User: Which surface of Mu-like prophage FluMu protein gp41 does this minibinder cover?

Target: MDDQSNKQWDGLTISGELRIGVYYAGSLHKRFTLRMPVTGDLIAAQELHPNGPLQLVTVEVYRRQLLALGDIPPEHLTTDLLRSSLAEFDLGVIADADEELEKKLMPPSADSPTGGESSTD

Starting binder: DLKELKKIAKRRYEEALRMIEEVEEALEEEEEDEEDEEELRSLIRTAKFAARKFKRFYRYLKALL

Predicted starting complex, target first:
């Protein structure tokens, strides 16, 4: 029963380890589990920060995709904690993990070069 | 409202691409300190993350409309 809330993400996650880690409650927390992104992650992050800098929106998306970071209670794994305590190098570690998960789940054969869609209106 | 979301997704995607291009140019123009180079590479990785998310969202919304 303890993992009932995470059952929907079985096979749709990736685990990794931060290099520096997030200091919380007297310990460094490094091991993380990142779930597959959903459309709601991006919508919610954009709505919270409609004109905010791109990096803030990105951190908000990371927070939603993180199922776990060390032993930090999920209710305390917040955007503010990440903004204050996640090292710049570790932002890249999470970004790499997300990219790897996306490649694993969504093979890259579907996209054409981006230059072809500049005029849509 | 979906049309507005589509425009926002496109704008954010283009913002991410500009950031990637600008940071890549900074990496190529001069030899940077090791610390500065790592910071710039982290910005690129973060911007690429955003680009993937907003591009996929844009394509999703475009298909709905």
């Amino acid at each position: 029963m303890d993992d009932q809330s995470n059952k929907q993400w079985d096979g749709l996650t990736i685990s990794g380890e931060l290099r520096i880690g997030v200091y919380y409650a007297g310990s460094l927390h490094k091991r993380f589990t990142l779930r597959m992104p959903v459309t709601g992650d991006l919508i919610a992050a954009q709505e919270l920060h409609p004109n905010g800098p791109l990096q803030l929106v990105t951190v908000e998306v990371y927070r939603r995709q993180l199922l776990a970071l060390g032993d930090i209670p999920p209710e305390h794994l917040t955007t503010d904690l990440l903004r204050s305590s996640l090292a710049e190098f570790d932002l890249g570690v999470i970004a790499d993990a997300d990219e790897e998960l996306e490649k694993k789940l969504m093979p890259p054969s579907a996209d054409s070069p981006t230059g072809g869609e500049s005029s849509t209106d | 409202d979906l049309k507005e979301l589509k425009k926002i997704a496109k704008r954010r995607y283009e913002e991410a691409l500009r950031m990637i291009e600008e940071v890549e140019e900074a990496l190529e123009e001069e030899e940077e300190d090791e610390e500065d180079e790592e910071e710039l590479r982290s910005l690129i990785r973060t911007a690429k993350f955003a680009a993937r998310k907003f591009k996929r969202f844009y394509r999703y919304l475009k298909a709905l409309l």

Expert: It covers a mostly helical surface, where target L42, L54 and V57 offer hydrophobic packing and target D98, E99 and E102 form an acidic patch. The binder's second helix supplies most contacts, while R12 on its first helix reaches a target loop. None of these binders has been made or assayed; structures and outcomes alike are predictions. Each candidate is compared with the parent sequence, meaning the best design so far.

User: How would you characterise the impact of Y13W+R45Y+R56K+F57E on the bound state?

Expert: It is predicted to be greatly destabilised, with no reliable placement of the binder. In the parent, F57 rests against target T39, L42 and I43, R56 pairs with target E102, and R45 meets target G92. Putting glutamate on a largely nonpolar patch is probably costly, though the other substitutions may contribute.

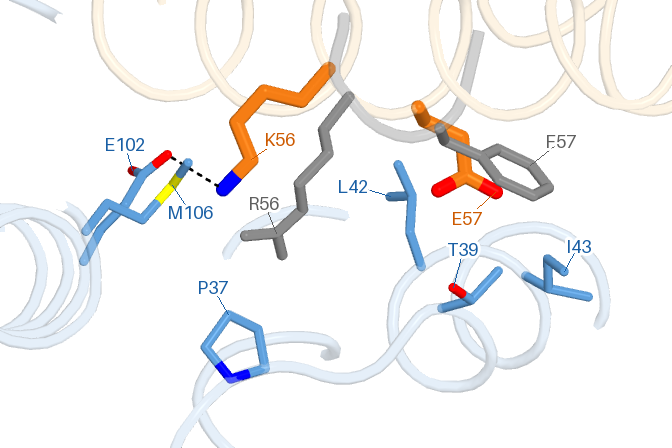
R56K+F57E near target L42, I43 and E102, with old side chains gray, new ones orange and target residues blue. Throughout, dashed lines are the polar contacts of just the one model drawn; the text goes by what most predictions agree on, which may be fewer bonds.

User: Verdict on S42E+F54G?

Expert: Strongly detrimental in the prediction, which finds no convincing binding mode. Binder S42 only grazes the target, but F54 lies against target L42 and V57. Glycine removes that side chain and may also loosen the second helix.

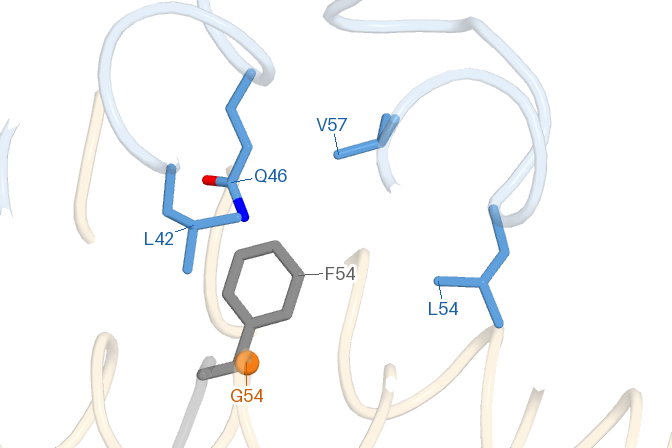
F54G beside target L42 and V57.

User: With F49K+F57S, would the binder hold on more firmly?

Expert: No, it is expected to hold less firmly, and its position becomes uncertain. Binder F49 nestles among target T58, V61, Y62, A95 and D98. Losing that ring along with F57 plausibly strips away too much packing.

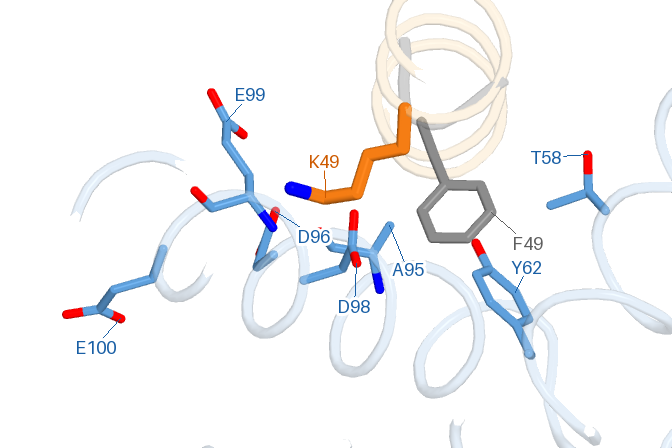
F49K, overlaid on the parent's pose, near target Y62, A95 and D98.

User: Were the binder to carry K7A+E15W, how would it fare?

Expert: Likely far worse than the parent sequence, with no dependable modelled arrangement. On the first helix, K7 has no lasting target contact and E15 just brushes target L54, so the contacts do not explain the drop.

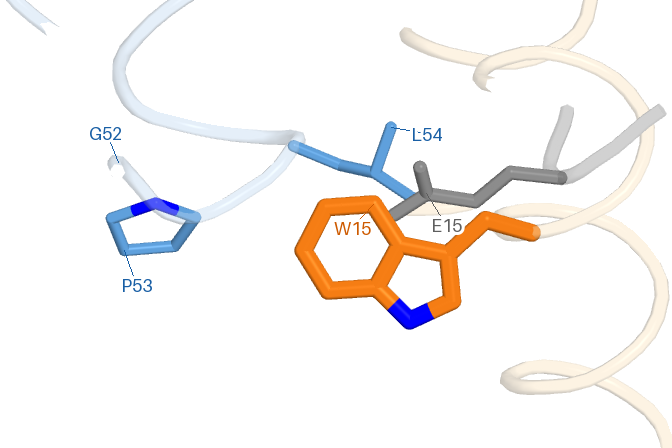
E15W near target G52, P53 and L54.

User: How does R11L+R52V affect the bound state?

Expert: Its predicted stability is essentially unaltered. Binder R11 is peripheral, but R52 forms salt bridges with target D98, E99 and E102, and neither replacement keeps a steady contact. Those bridges may be dispensable, or offset by gains such as a hydrogen bond from binder T46 to target Q55. The starting design remains the parent.

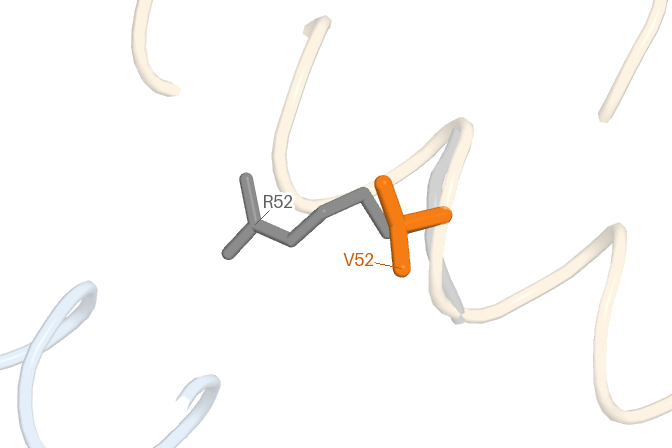
R52V, with the old binder overlaid on the new pose and no target residue close enough to draw.

User: Your verdict on R11Q+T46L+A50L+R56G?

Expert: Predicted to be highly detrimental, leaving no trustworthy pose. Binder T46 and A50 sit against target T58 and L54 respectively, where leucines might crowd the interface. Glycine also gives up the charge that pairs with target E102.

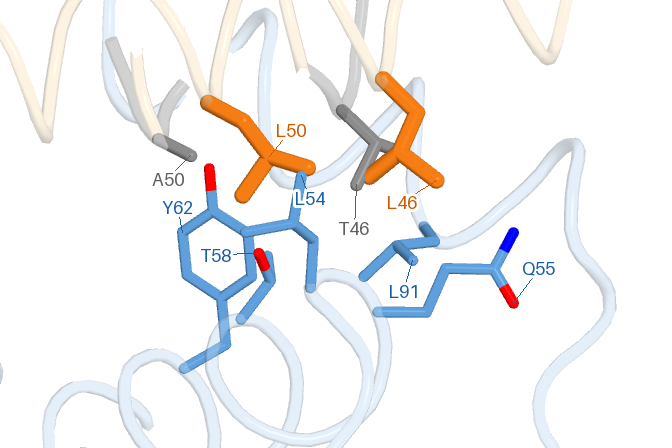
T46L+A50L near target L54, T58 and L91.

User: Would R12A+E15A give a firmer hold?

Expert: No, a weaker one is predicted. Binder R12 hydrogen-bonds to target Q46 and the backbone of target H49 and G52, which alanine's side chain cannot do. Binder position 15 skims target L54 either way. The pose shifts and binder I8 leaves target Q46, suggesting that R12 helps anchor the first helix.

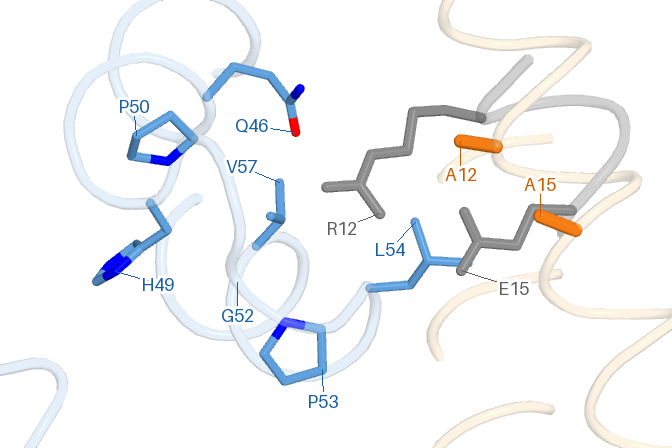
R12A+E15A beside target Q46, H49, G52 and L54.

User: How would a candidate carrying K53R+F54W fare?

Expert: Far better, by prediction, and it becomes the parent sequence. Binder R53 keeps lysine's contacts with target L42 and Q65, trades a salt bridge with target D98 for one with D41, and reaches target P37 and the V38 backbone. Arginine's broad, hydrogen-bonding tip seems suited to this polar site. Binder W54 retains target L42 but loses V57. As the pose shifts, binder E15 hydrogen-bonds to the target L54 backbone and binder E38 pairs with target R19. Neither substitution can be credited alone.

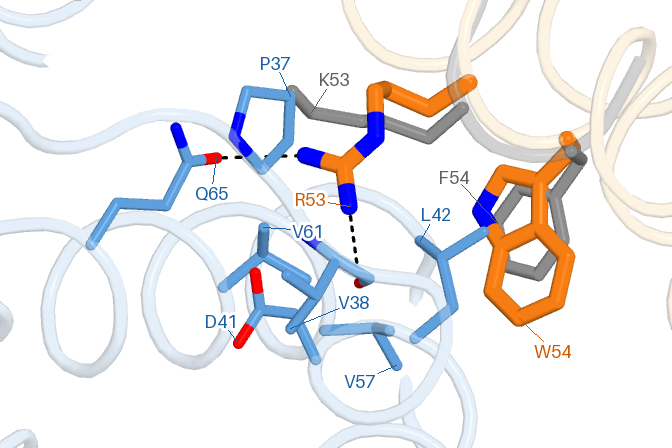
K53R+F54W among target P37, V38, D41, L42 and Q65.

User: What does E15D+E38Q+E39V+R56Y do to the bound state?

Expert: It is computed to be severely destabilised. The shorter D15 loses target L54, uncharged Q38 loses target R19, and Y56 touches target E102 without a salt bridge. V39 removes a like-charge encounter with target E88, apparently too little compensation.

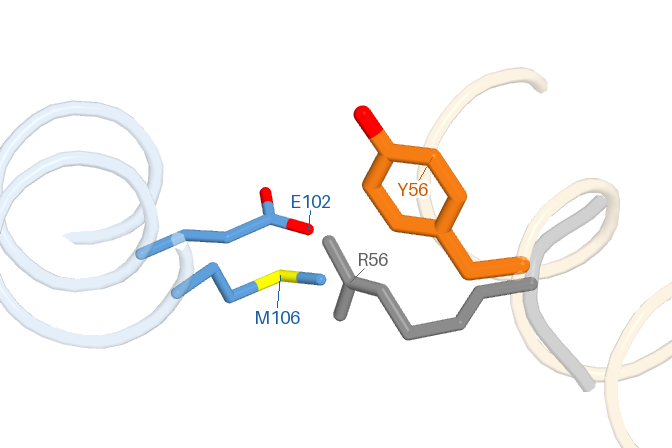
R56Y beside target E102 and M106.

User: Verdict on F49R+F57L?

Expert: Beneficial in the prediction, so both carry forward. Binder position 49 leaves target T58, V61 and Y62, and its arginine lies along the acidic patch, bridging to target D98 and E102. Binder L57 keeps only target L42, while binder L5 picks up target I43. Charge matching may help, but the earlier F49K+F57S also added positive charge and fared worse, so arginine's shape or a hydrophobic position 57 could matter.

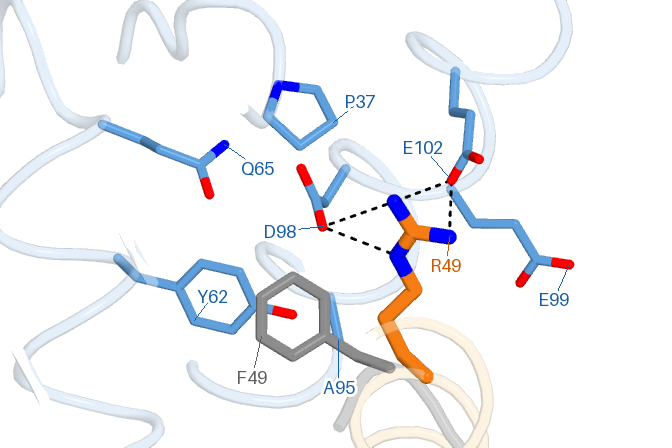
F49R near target A95, D98, E99 and E102.

User: Would the binder grip more firmly with E31G+E32L+S42A+T46V?

Expert: Yes, a firmer grip is expected, and this becomes the parent sequence. Binder A42 stays against target F89 despite losing serine's hydrogen bond to its backbone, and V46, like threonine, meets target L91. Binder E39 and L43 gain packing against target E88. Small nonpolar residues may suit this surface, although the loop substitutions at 31 and 32, which make no steady target contact, could act through the fold.

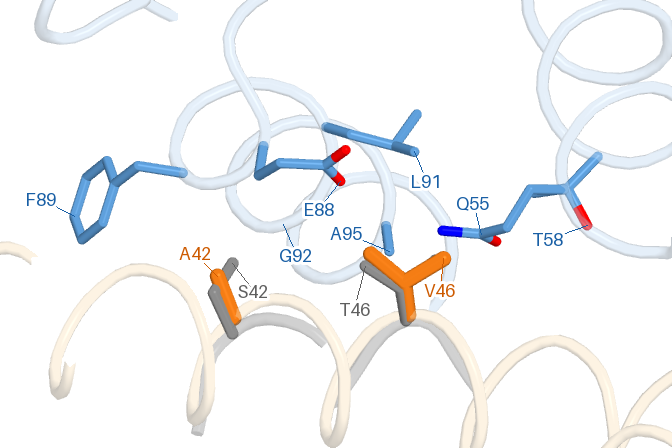
S42A+T46V near target E88, F89 and L91.

User: Were it to carry I8F+A42V, how would it compare?

Expert: Worse than the parent, as modelled. The larger residues still touch target Q46 and F89 respectively, but binder E39 and L43 lose target E88, and binder R45 loses packing against target D96. Extra bulk may prop the surfaces apart.

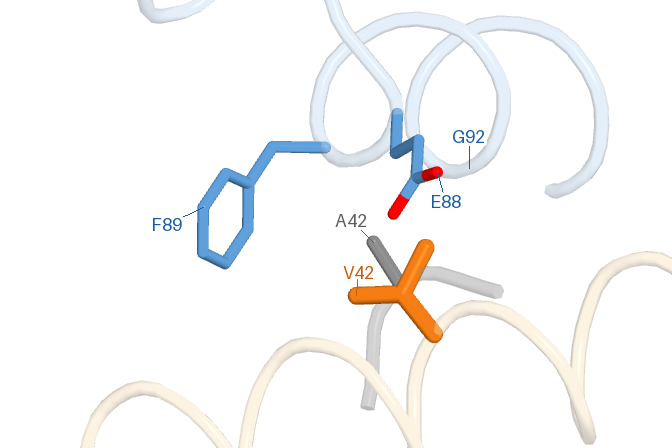
A42V beside target E88, F89 and G92.

User: How would you describe the bound state with M19I+L43E?

Expert: About as stable as before, in the prediction, so the parent stays. Binder position 19 switches from target Q55 to L54. E43 still lies against target E88, and their like charges bring no evident net penalty in this pair.

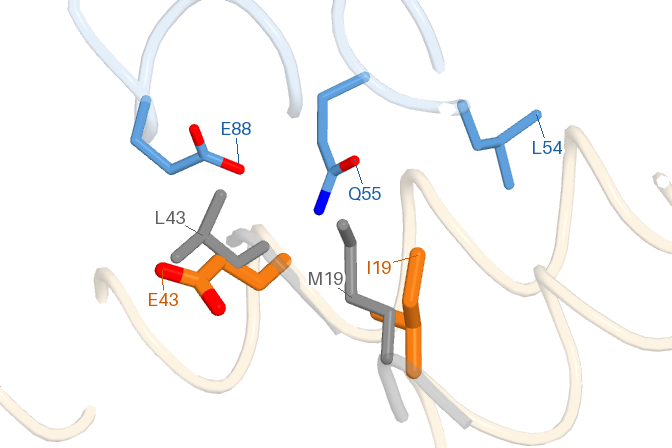
M19I+L43E near target L54, Q55 and E88.

User: And the verdict on A16E+V46L?

Expert: Predicted to be detrimental. Binder L46 extends beyond target L91 to G92 and A95, and E16 settles against target L54. However, binder R12 and E15 lose hydrogen bonds to the backbone of target H49 and L54 respectively. The added packing may come at the expense of the first helix's anchoring.

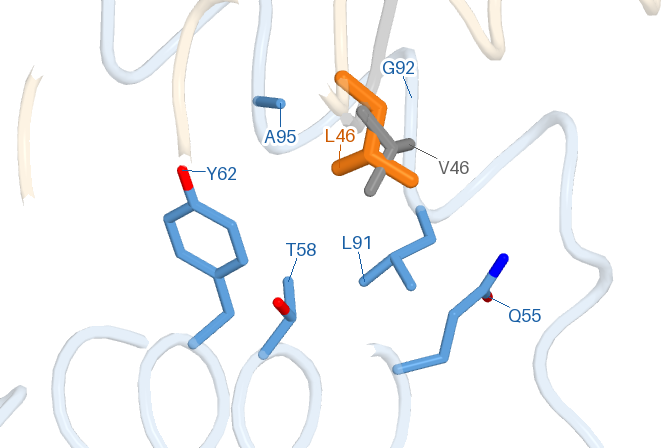
V46L among target L91, G92 and A95.

User: Would L43E+R52K tighten the hold?

Expert: No, the expected hold is about the same, and neither is kept. Binder E43 again approaches the like-charged target E88, while K52 merely skims target E99, where arginine forms a salt bridge. Both positions again look tolerant.

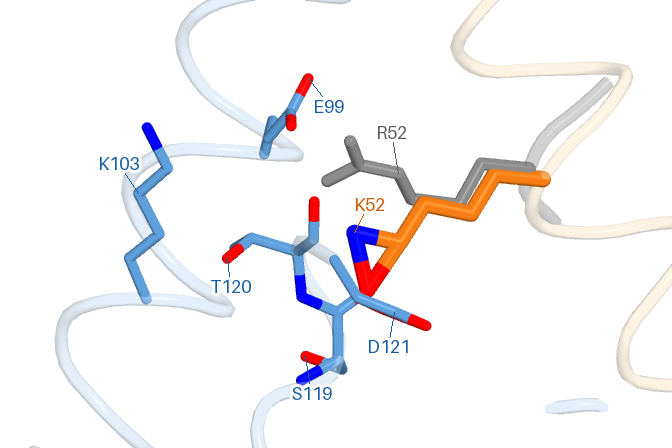
R52K near target E99, S119 and T120.

User: How would L5F+E15D+L43F+R49S fare against the parent sequence?

Expert: Likely worse, according to the prediction. Binder S49 hydrogen-bonds to target Y62 but forfeits the bridges to target D98 and E102, and D15 again loses target L54. F5 adds target Q46 and E47, and F43 moves from target E88 to Q55, seemingly without making up the difference.

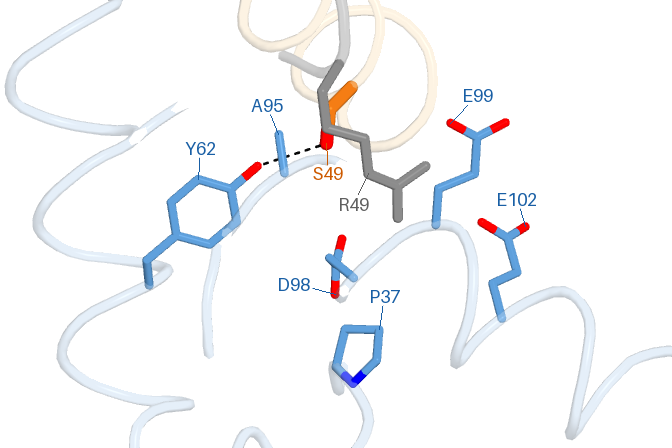
R49S near target Y62, D98 and E102.

User: What is the impact of R12H+M19Y+A42E+L43M on the bound state?

Expert: It is predicted to be greatly destabilised. Binder H12 keeps the hydrogen bond to target Q46 but loses those to the target loop, and E42 brings negative charge near target D96. Either could be costly. Binder Y19 gains a hydrogen bond to target Q55, while M43 scarcely reaches target E88.

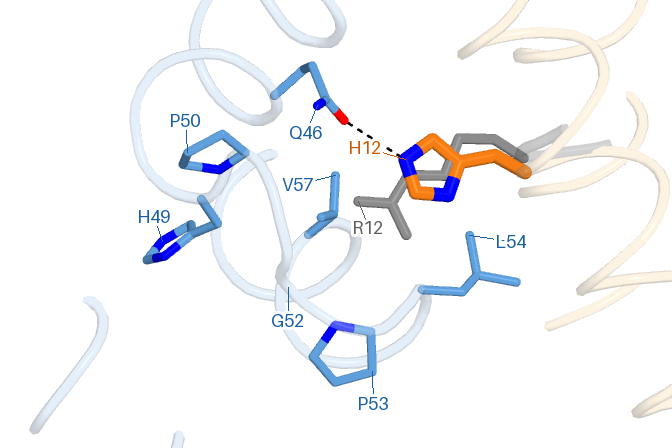
R12H beside target Q46, H49, G52 and L54.

User: Which design is best overall?

Expert: The one carrying E31G+E32L+S42A+T46V+F49R+K53R+F54W+F57L. It is predicted to bind far better than the start, with a confidently modelled interface.

Final binder: DLKELKKIAKRRYEEALRMIEEVEEALEEEGLDEEDEEELRALIRVAKRAARRWKRLYRYLKALL

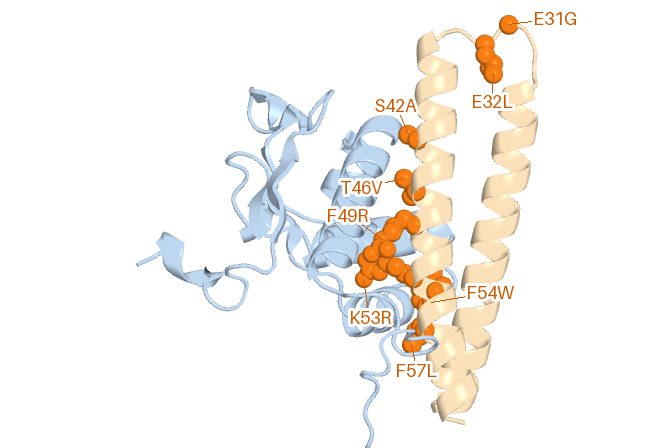
The final complex, with the target pale blue, the binder pale orange and side chains that differ from the start as orange spheres.

User: What does this target want from a binder?

Expert: The predictions favor arginines on the binder's second helix: R49 facing target D98 and E102, and R53 reaching target D41, Q65, D98 and the V38 backbone. Binder R45 and R56 add salt bridges to target D96 and E102. Hydrophobic W54 and L57 cover target L42, while compact A42 and V46 meet target F89 and L91. On the first helix, the predictions favor R12 and E15, both long enough to hydrogen-bond to the target's backbone. Binder positions 43 and 52 appear more forgiving.

Because the substitutions come in groups, these preferences are inferences. They argue against shortening binder residues 12 or 15, enlarging 42 or 46, and removing the hydrophobic side chains at 54 or 57.